Mutating a minibinder against bis(5'-adenosyl)-triphosphatase

The surface this binder covers on bis(5'-adenosyl)-triphosphatase consists of strands and a short helix near the enzyme's N-terminus, neighboring loops, and a helix from much later in the chain. The 87-residue binder meets it with helix 3, helix 4 and a C-terminal loop. All structures and binding changes here are computed, and none is confirmed by measurement.

Target sequence: MEFGDHVIPFDHVIVKTRHSFIFTNIRPFLPLHILASPISRKQRLYELTAEETSDLFNSVRVAMKGLRELCDGFTINIQDGECAGQTVFHAHVHIVPRVAQDLKDNNDIYKEGALDSADRPAREYNEMKEEAMRLREVIGKAFDAEGIYHQKSLQ

Starting binder: SDEGYSLPAMQEYAARFVAAYRGATDEDFERFVARLQRATAVFRRKGPRGNREVVRLFVSILERARELGLDDLYRRIYEKHPRVFFD

Structure prediction before any mutation:
Amino acid sequence: MEFGDHVIPFDHVIVKTRHSFIFTNIRPFLPLHILASPISRKQRLYELTAEETSDLFNSVRVAMKGLRELCDGFTINIQDGECAGQTVFHAHVHIVPRVAQDLKDNNDIYKEGALDSADRPAREYNEMKEEAMRLREVIGKAFDAEGIYHQKSLQ
Amino acid sequence: SDEGYSLPAMQEYAARFVAAYRGATDEDFERFVARLQRATAVFRRKGPRGNREVVRLFVSILERARELGLDDLYRRIYEKHPRVFFD
Repeated sequence: MEFGDHVIPFDHVIVKTRHSFIFTNIRPFLPLHILASPISRKQRLYELTAEETSDLFNSVRVAMKGLRELCDGFTINIQDGECAGQTVFHAHVHIVPRVAQDLKDNNDIYKEGALDSADRPAREYNEMKEEAMRLREVIGKAFDAEGIYHQKSLQ
Repeated sequence: SDEGYSLPAMQEYAARFVAAYRGATDEDFERFVARLQRATAVFRRKGPRGNREVVRLFVSILERARELGLDDLYRRIYEKHPRVFFD
């Protein structure tokens, strides 16, 4: 999958719908921090069609339903535009599962560069593959329960 | 010299290697990686257009590897190309 000027391996994709894909984060801020993006390479949210917008946010909603047994809440964040901290110029939604006291200061997740920090080490290929496989089970069931099209042959 | 480093030429070259991968030696793989890394450098000198060519090349390689069930080739390419996948 294309994501800005990067390639997301199929092994790291969790869900692919008609217009969106959800994938593992190479430098997660907290455990299970995943990303959702339109398949179409569009930089800003307002460039999306109504169908793409609906698909993207419905995919985020259903992913959250799939993850709810693993966390107490979510931080959902979009950095739309360079001034808002966008560093990959392909629209994407951060989905960050939250549990009580996961941060010493709850405001740390809102600090400049927190979600995109290059200071965190990149994860290993197989670690991300194993996480994607686990989350396909959890999130894929939620998509099935909603009756929403998603590609079953991700492996 | 940039001859043989167009996107179509590299896609054809890479498709042939991927199709022959099951019989390839480690030396064959290292030659393949060296050729991909040189192509990436050539493409990136073109600026944003070249960056998109790099993405298209690697997408085509990984799609072909997936079609043929070459899971270890997939991972081996990923590990050799950090700027394409995560940096």

Each round mutates the baseline, meaning the best binder so far.

Round 1. R66->D and R75->L replace two arginines, one on helix 3 against target F10 and one on helix 4 against target Y125. Predicted affinity roughly matches the baseline, so neither is kept. Both new residues retain those partners, and D66 also reaches target Q155, suggesting that these contacts do not require a positive charge.

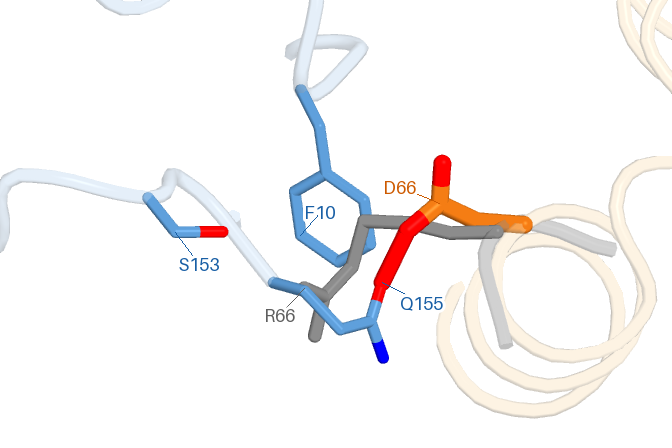
R66->D beside target F10, S153 and Q155, with the old side chain gray, the new one orange and target residues blue. The close-ups each come from a single predicted structure, whose polar contacts are dashed; the discussion ignores those that don't recur across predictions.

Round 2. Y78->F removes a hydroxyl from a helix 4 ring lying against target P9, H12 and Y125. F86->H changes a loop residue that touches target I26 and A122 and hydrogen bonds through its backbone to target R27. Once both are in the sequence, affinity is expected to be higher, and they join the baseline. F78 adds target I26, while H86 keeps only I26, and binder Y74 loses its contacts with target P9 and F10. A less polar ring at 78 may suit this largely nonpolar patch, but neither mutation can be credited alone.

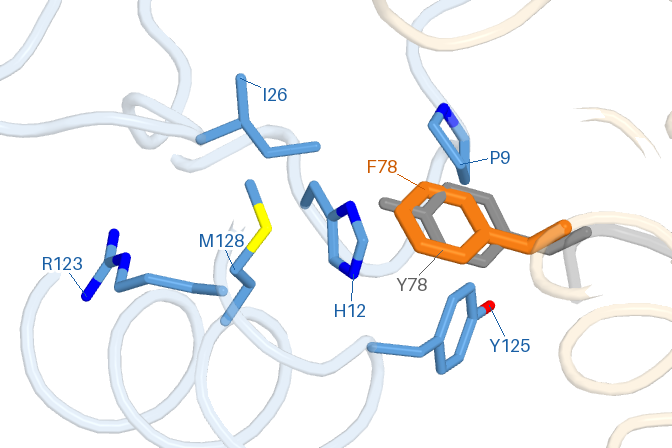
Y78->F among target P9, H12, I26 and Y125.

Round 3. Y74->K replaces a helix 4 ring resting on target Y125, and D87->N neutralizes the last side chain, which forms a salt bridge with target R27. The variant's modelled affinity appears higher than the baseline's, and both mutations carry forward. K74 pairs with target D11, though near the like-charged target K129, and the N87 backbone hydrogen bonds to target R27. Binder D71 now pairs with target K129 while lying near D11, and the binder's R83 backbone bonds to target H6. This network of alternating charges plausibly contributes.

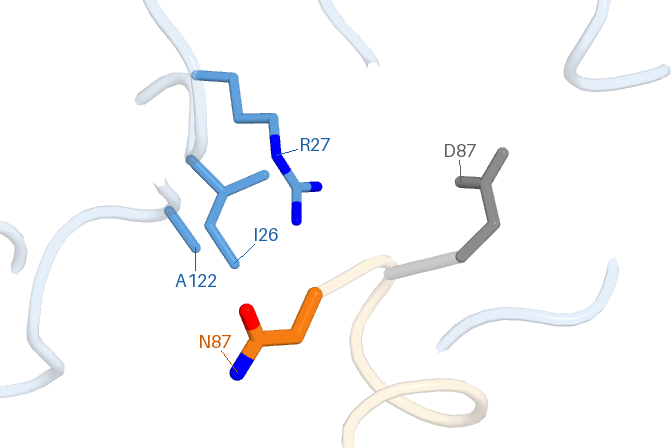
D87->N near target I26, R27 and A122, with the old binder laid onto the new pose.

Round 4. K74->W replaces the lysine paired with target D11, and N87->Q lengthens the residue whose backbone bonds to target R27. Computed affinity falls far below the baseline, and both are dropped. W74 rests on target P9 and Y125, Q87 keeps the backbone bond, and binder L62 gains target F10. However, the salt bridges from binder positions 71 and 74 disappear, and the added packing probably cannot compensate.

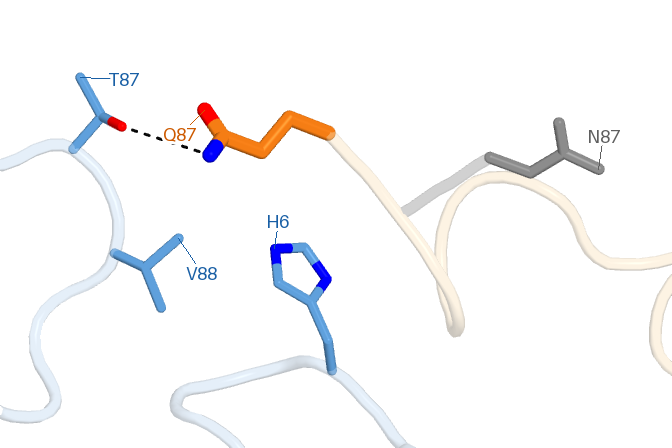
N87->Q near target H6, T87 and V88, with the old binder laid onto the new pose.

Round 5. E63->I puts a branched hydrophobic residue on helix 3, where glutamate only grazes target F10. With it in place, predicted affinity is much lower, so E63 stays. The variant cannot be placed reliably on the target, and so slight an original contact does not explain the loss.

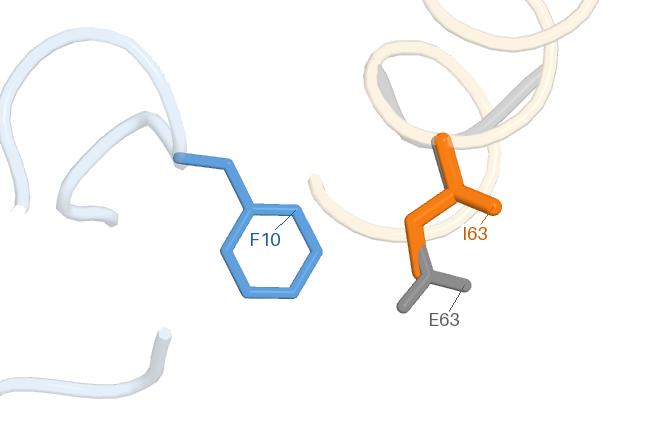
E63->I beside target F10, with the variant laid onto the earlier pose.

Round 6. V84->W enlarges a loop residue that both touches target V7 and shares a backbone-to-backbone hydrogen bond with it. The variant's modelled affinity seems lower than the baseline's, and valine is retained. The hydrogen bond survives, but neither W84 nor binder V55 packs against target V7. The bulky indole may disturb a close fit around this strand.

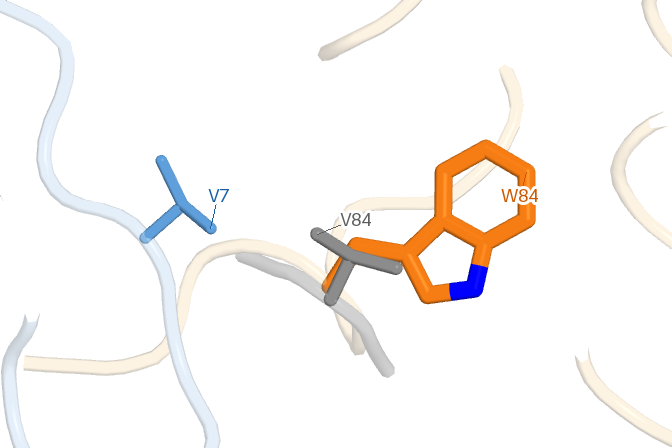
V84->W beside target V7.

Round 7. V55->F introduces a ring where helix 3 nestles against target E2, D5 and V7. Predicted affinity drops sharply relative to the baseline, and the mutation is discarded. No dependable bound arrangement emerges. A reasonable inference is that the helix lies too close to the target here to accommodate phenylalanine.

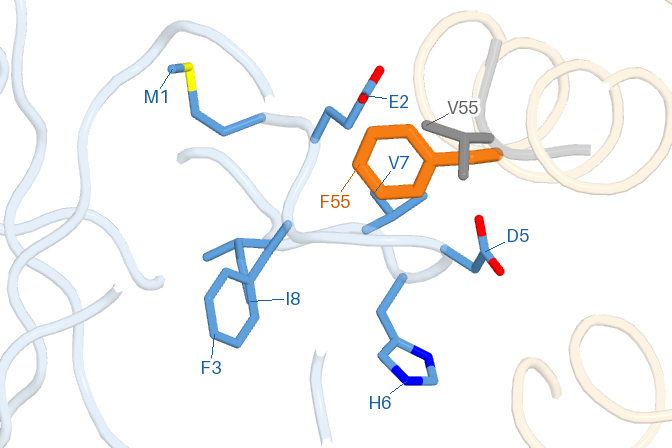
V55->F near target E2, D5 and V7, with the variant laid onto the earlier pose.

Round 8. N51->D changes a helix 3 amide that touches and hydrogen bonds to target D5. Once aspartate is present, affinity is expected to be far lower, so N51 remains. The variant's placement is uncertain, but chemistry suggests a cause: despite its similar shape, aspartate lacks the amide's hydrogen bond donor and would set one negative charge against another.

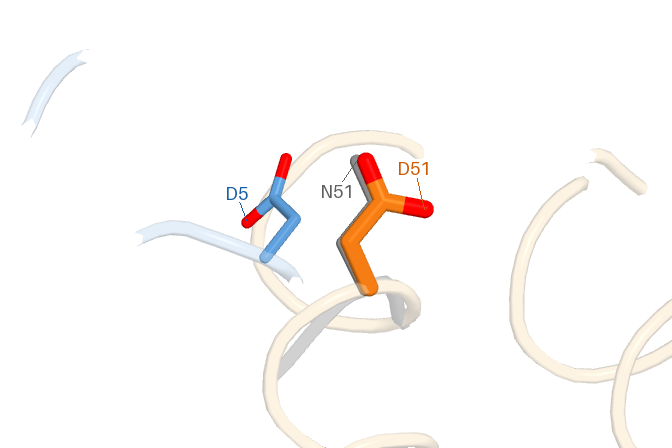
N51->D beside target D5, with the variant laid onto the earlier pose.

Round 9. F78->I removes the ring lying against target P9, H12, I26 and Y125, while H86->M replaces a residue now just brushing target H6, I26 and R27. Computed affinity looks much lower than the baseline's, and neither is kept. I78 holds only target P9 and Y125. M86 reaches target F3 and H6 and makes a backbone bond to R27. Reduced coverage at 78 may outweigh those gains, although the two effects are not separated.

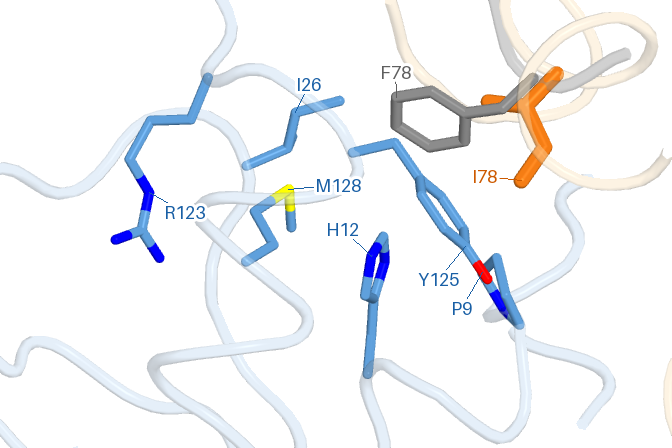
F78->I among target P9, H12, I26 and Y125.

Round 10. L62->R adds charge where helix 3 touches target P9, and D71->E lengthens the helix 4 acid that pairs with target K129 near D11. Predicted affinity decreases greatly, leaving the baseline unchanged. With no trustworthy model of the complex, the cause stays open: arginine may suit the nonpolar proline poorly, or glutamate may misalign the charge network.

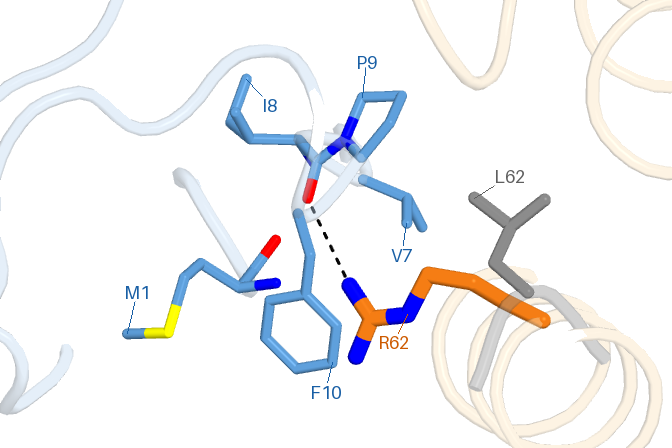
L62->R near target V7, P9 and F10.

Round 11. V55->N places a polar group against target E2, D5 and V7, and H86->E puts an acid where histidine skims target H6, I26 and R27. With both in the sequence, expected affinity is far lower, and they are set aside. The new contacts cannot be assigned with confidence. Together with round 7, this is consistent with position 55 needing a small nonpolar residue, though E86 may share the blame.

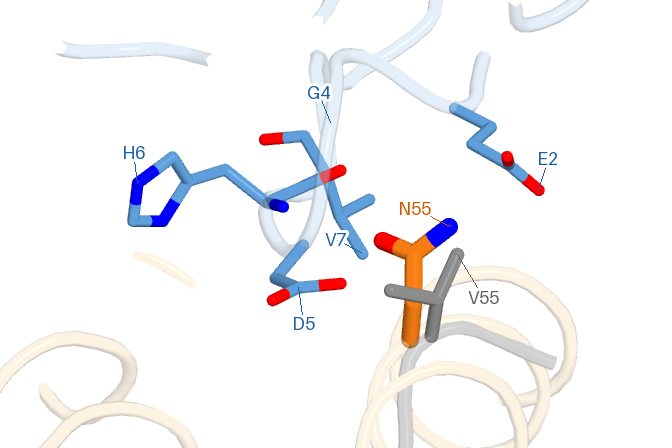
V55->N near target E2, D5 and V7, with the variant laid onto the earlier pose.

Round 12. F78->Y restores the hydroxyl beside target P9, H12, I26 and Y125, and H86->W enlarges the residue lightly touching target H6, I26 and R27. The variant's modelled affinity appears far below that of the baseline, which stands. No clear binding geometry is found. Because the starting binder accommodates Y78, crowding by W86 is plausible, but it is not tested alone.

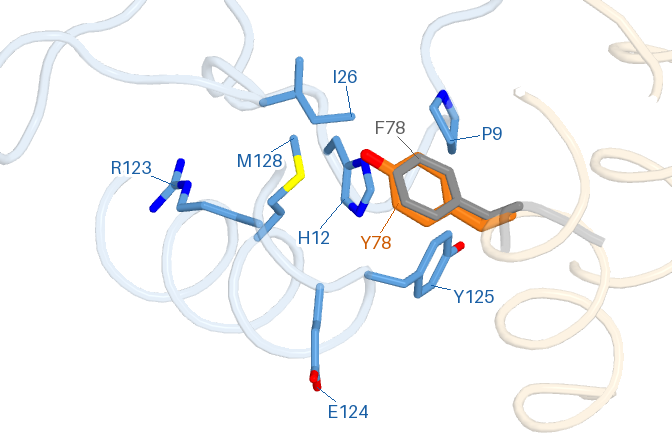
F78->Y among target P9, H12, I26 and Y125, with the variant laid onto the earlier pose.

Round 13. R52->A removes a helix 3 positive charge near target R41, and F78->L swaps the ring on target P9, H12, I26 and Y125 for an aliphatic chain. Computed affinity falls steeply, and neither mutation carries forward. The bound position is unresolved. As in round 9, losing the ring may be costly, enough to mask any relief of repulsion, though trimming R52 could also hurt.

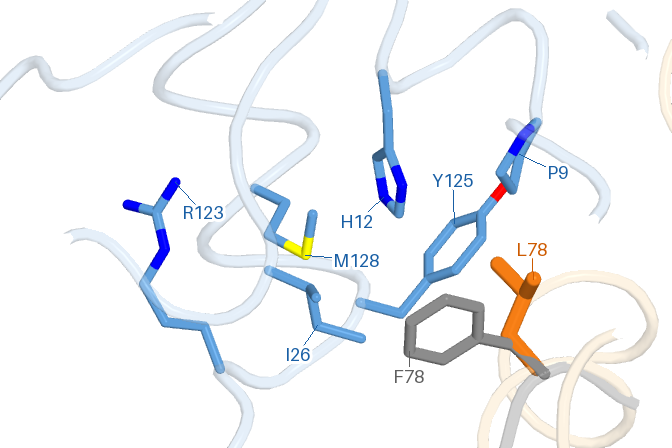
F78->L among target P9, H12, I26 and Y125, with the variant laid onto the earlier pose.

Round 14. N87->Y puts an aromatic ring on the last residue, whose only contact is a backbone hydrogen bond to target R27. Once tyrosine is there, predicted affinity is much higher, making this the baseline. Y87 keeps that bond, settles among target F3, H6, I8, F23, I26 and L35, and hydrogen bonds to the backbone of target T24 and I26. Binder H86 also gains target A122. The ring likely fills a mostly hydrophobic pocket while its hydroxyl satisfies polar backbone groups.

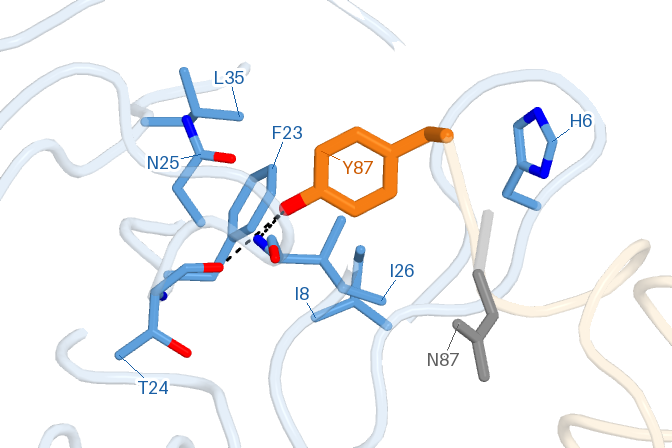
N87->Y among target H6, I8, F23, T24, I26 and L35, with the old binder laid onto the new pose.

Round 15. H86->F changes the ring touching target I26 and A122, and Y87->Q replaces the tyrosine in the pocket. The variant's computed affinity seems far lower than the baseline's, so both are rejected. F86 retains only target I26, and Q87 scarcely reaches target R27. Emptying the pocket is the likeliest cause, although F86 may contribute.

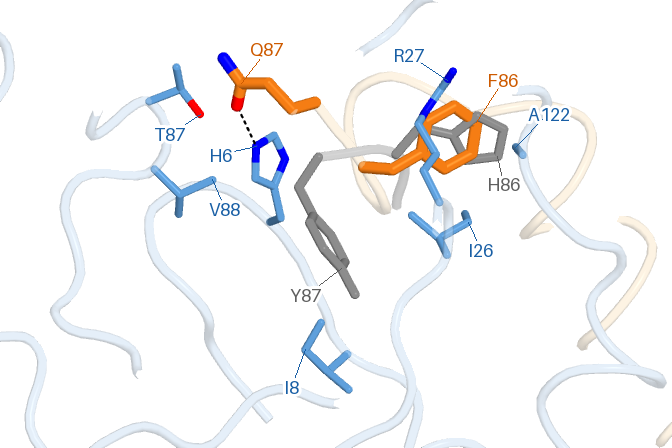
Y87->Q and H86->F near target H6, I8, I26, R27 and A122.

Round 16. F78->W widens the ring against target P9, H12, I26 and Y125. Predicted affinity is about level with the baseline, so F78 stays. W78 preserves those contacts and extends to target E124 and M128. The site apparently has room for a larger aromatic residue, but extra contact need not bring extra benefit.

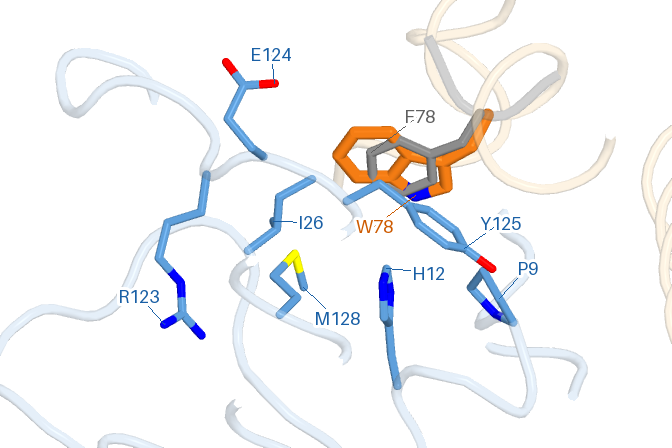
F78->W among target P9, H12, I26, E124, Y125 and M128.

The best design overall comes from round 14. It differs from the start by Y74->K, Y78->F, F86->H and D87->Y, and is predicted to bind far better, through a confidently modelled interface.

Final binder: SDEGYSLPAMQEYAARFVAAYRGATDEDFERFVARLQRATAVFRRKGPRGNREVVRLFVSILERARELGLDDLKRRIFEKHPRVFHY

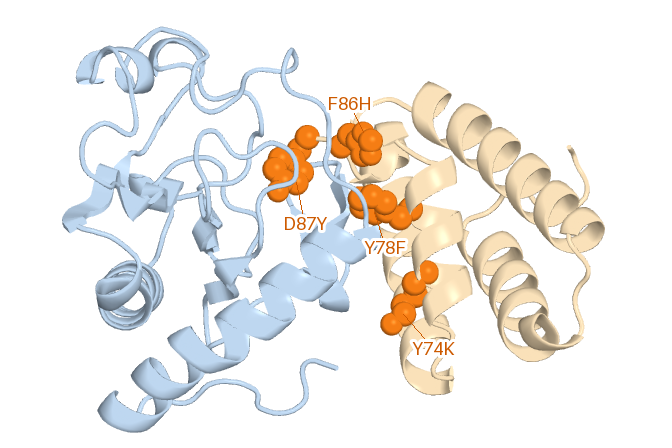
The whole final complex, with the target pale blue, the binder pale orange and side chains that differ from the start as orange spheres.

Against this target, the predictions most clearly favor tyrosine at binder position 87, combining a ring for the pocket around target I8, F23 and L35 with a hydroxyl for the nearby backbone. At binder 78 they favor phenylalanine or tryptophan, spanning target P9, H12, I26 and Y125. Along the target's N-terminal stretch, they favor compact valines at binder 55 and 84 against target V7, and an amide at binder 51 for target D5. Binder K74 and D71, paired with target D11 and K129, also appear useful, as does binder H86, though that evidence comes from paired mutations.

The predictions disfavor bulky rings at binder 55 or 84, an acid at 51 and, for unclear reasons, isoleucine at 63. Paired mutations also caution against aliphatic residues at 78, arginine at 62, glutamine at 87 and disruption of the helix 4 salt bridges.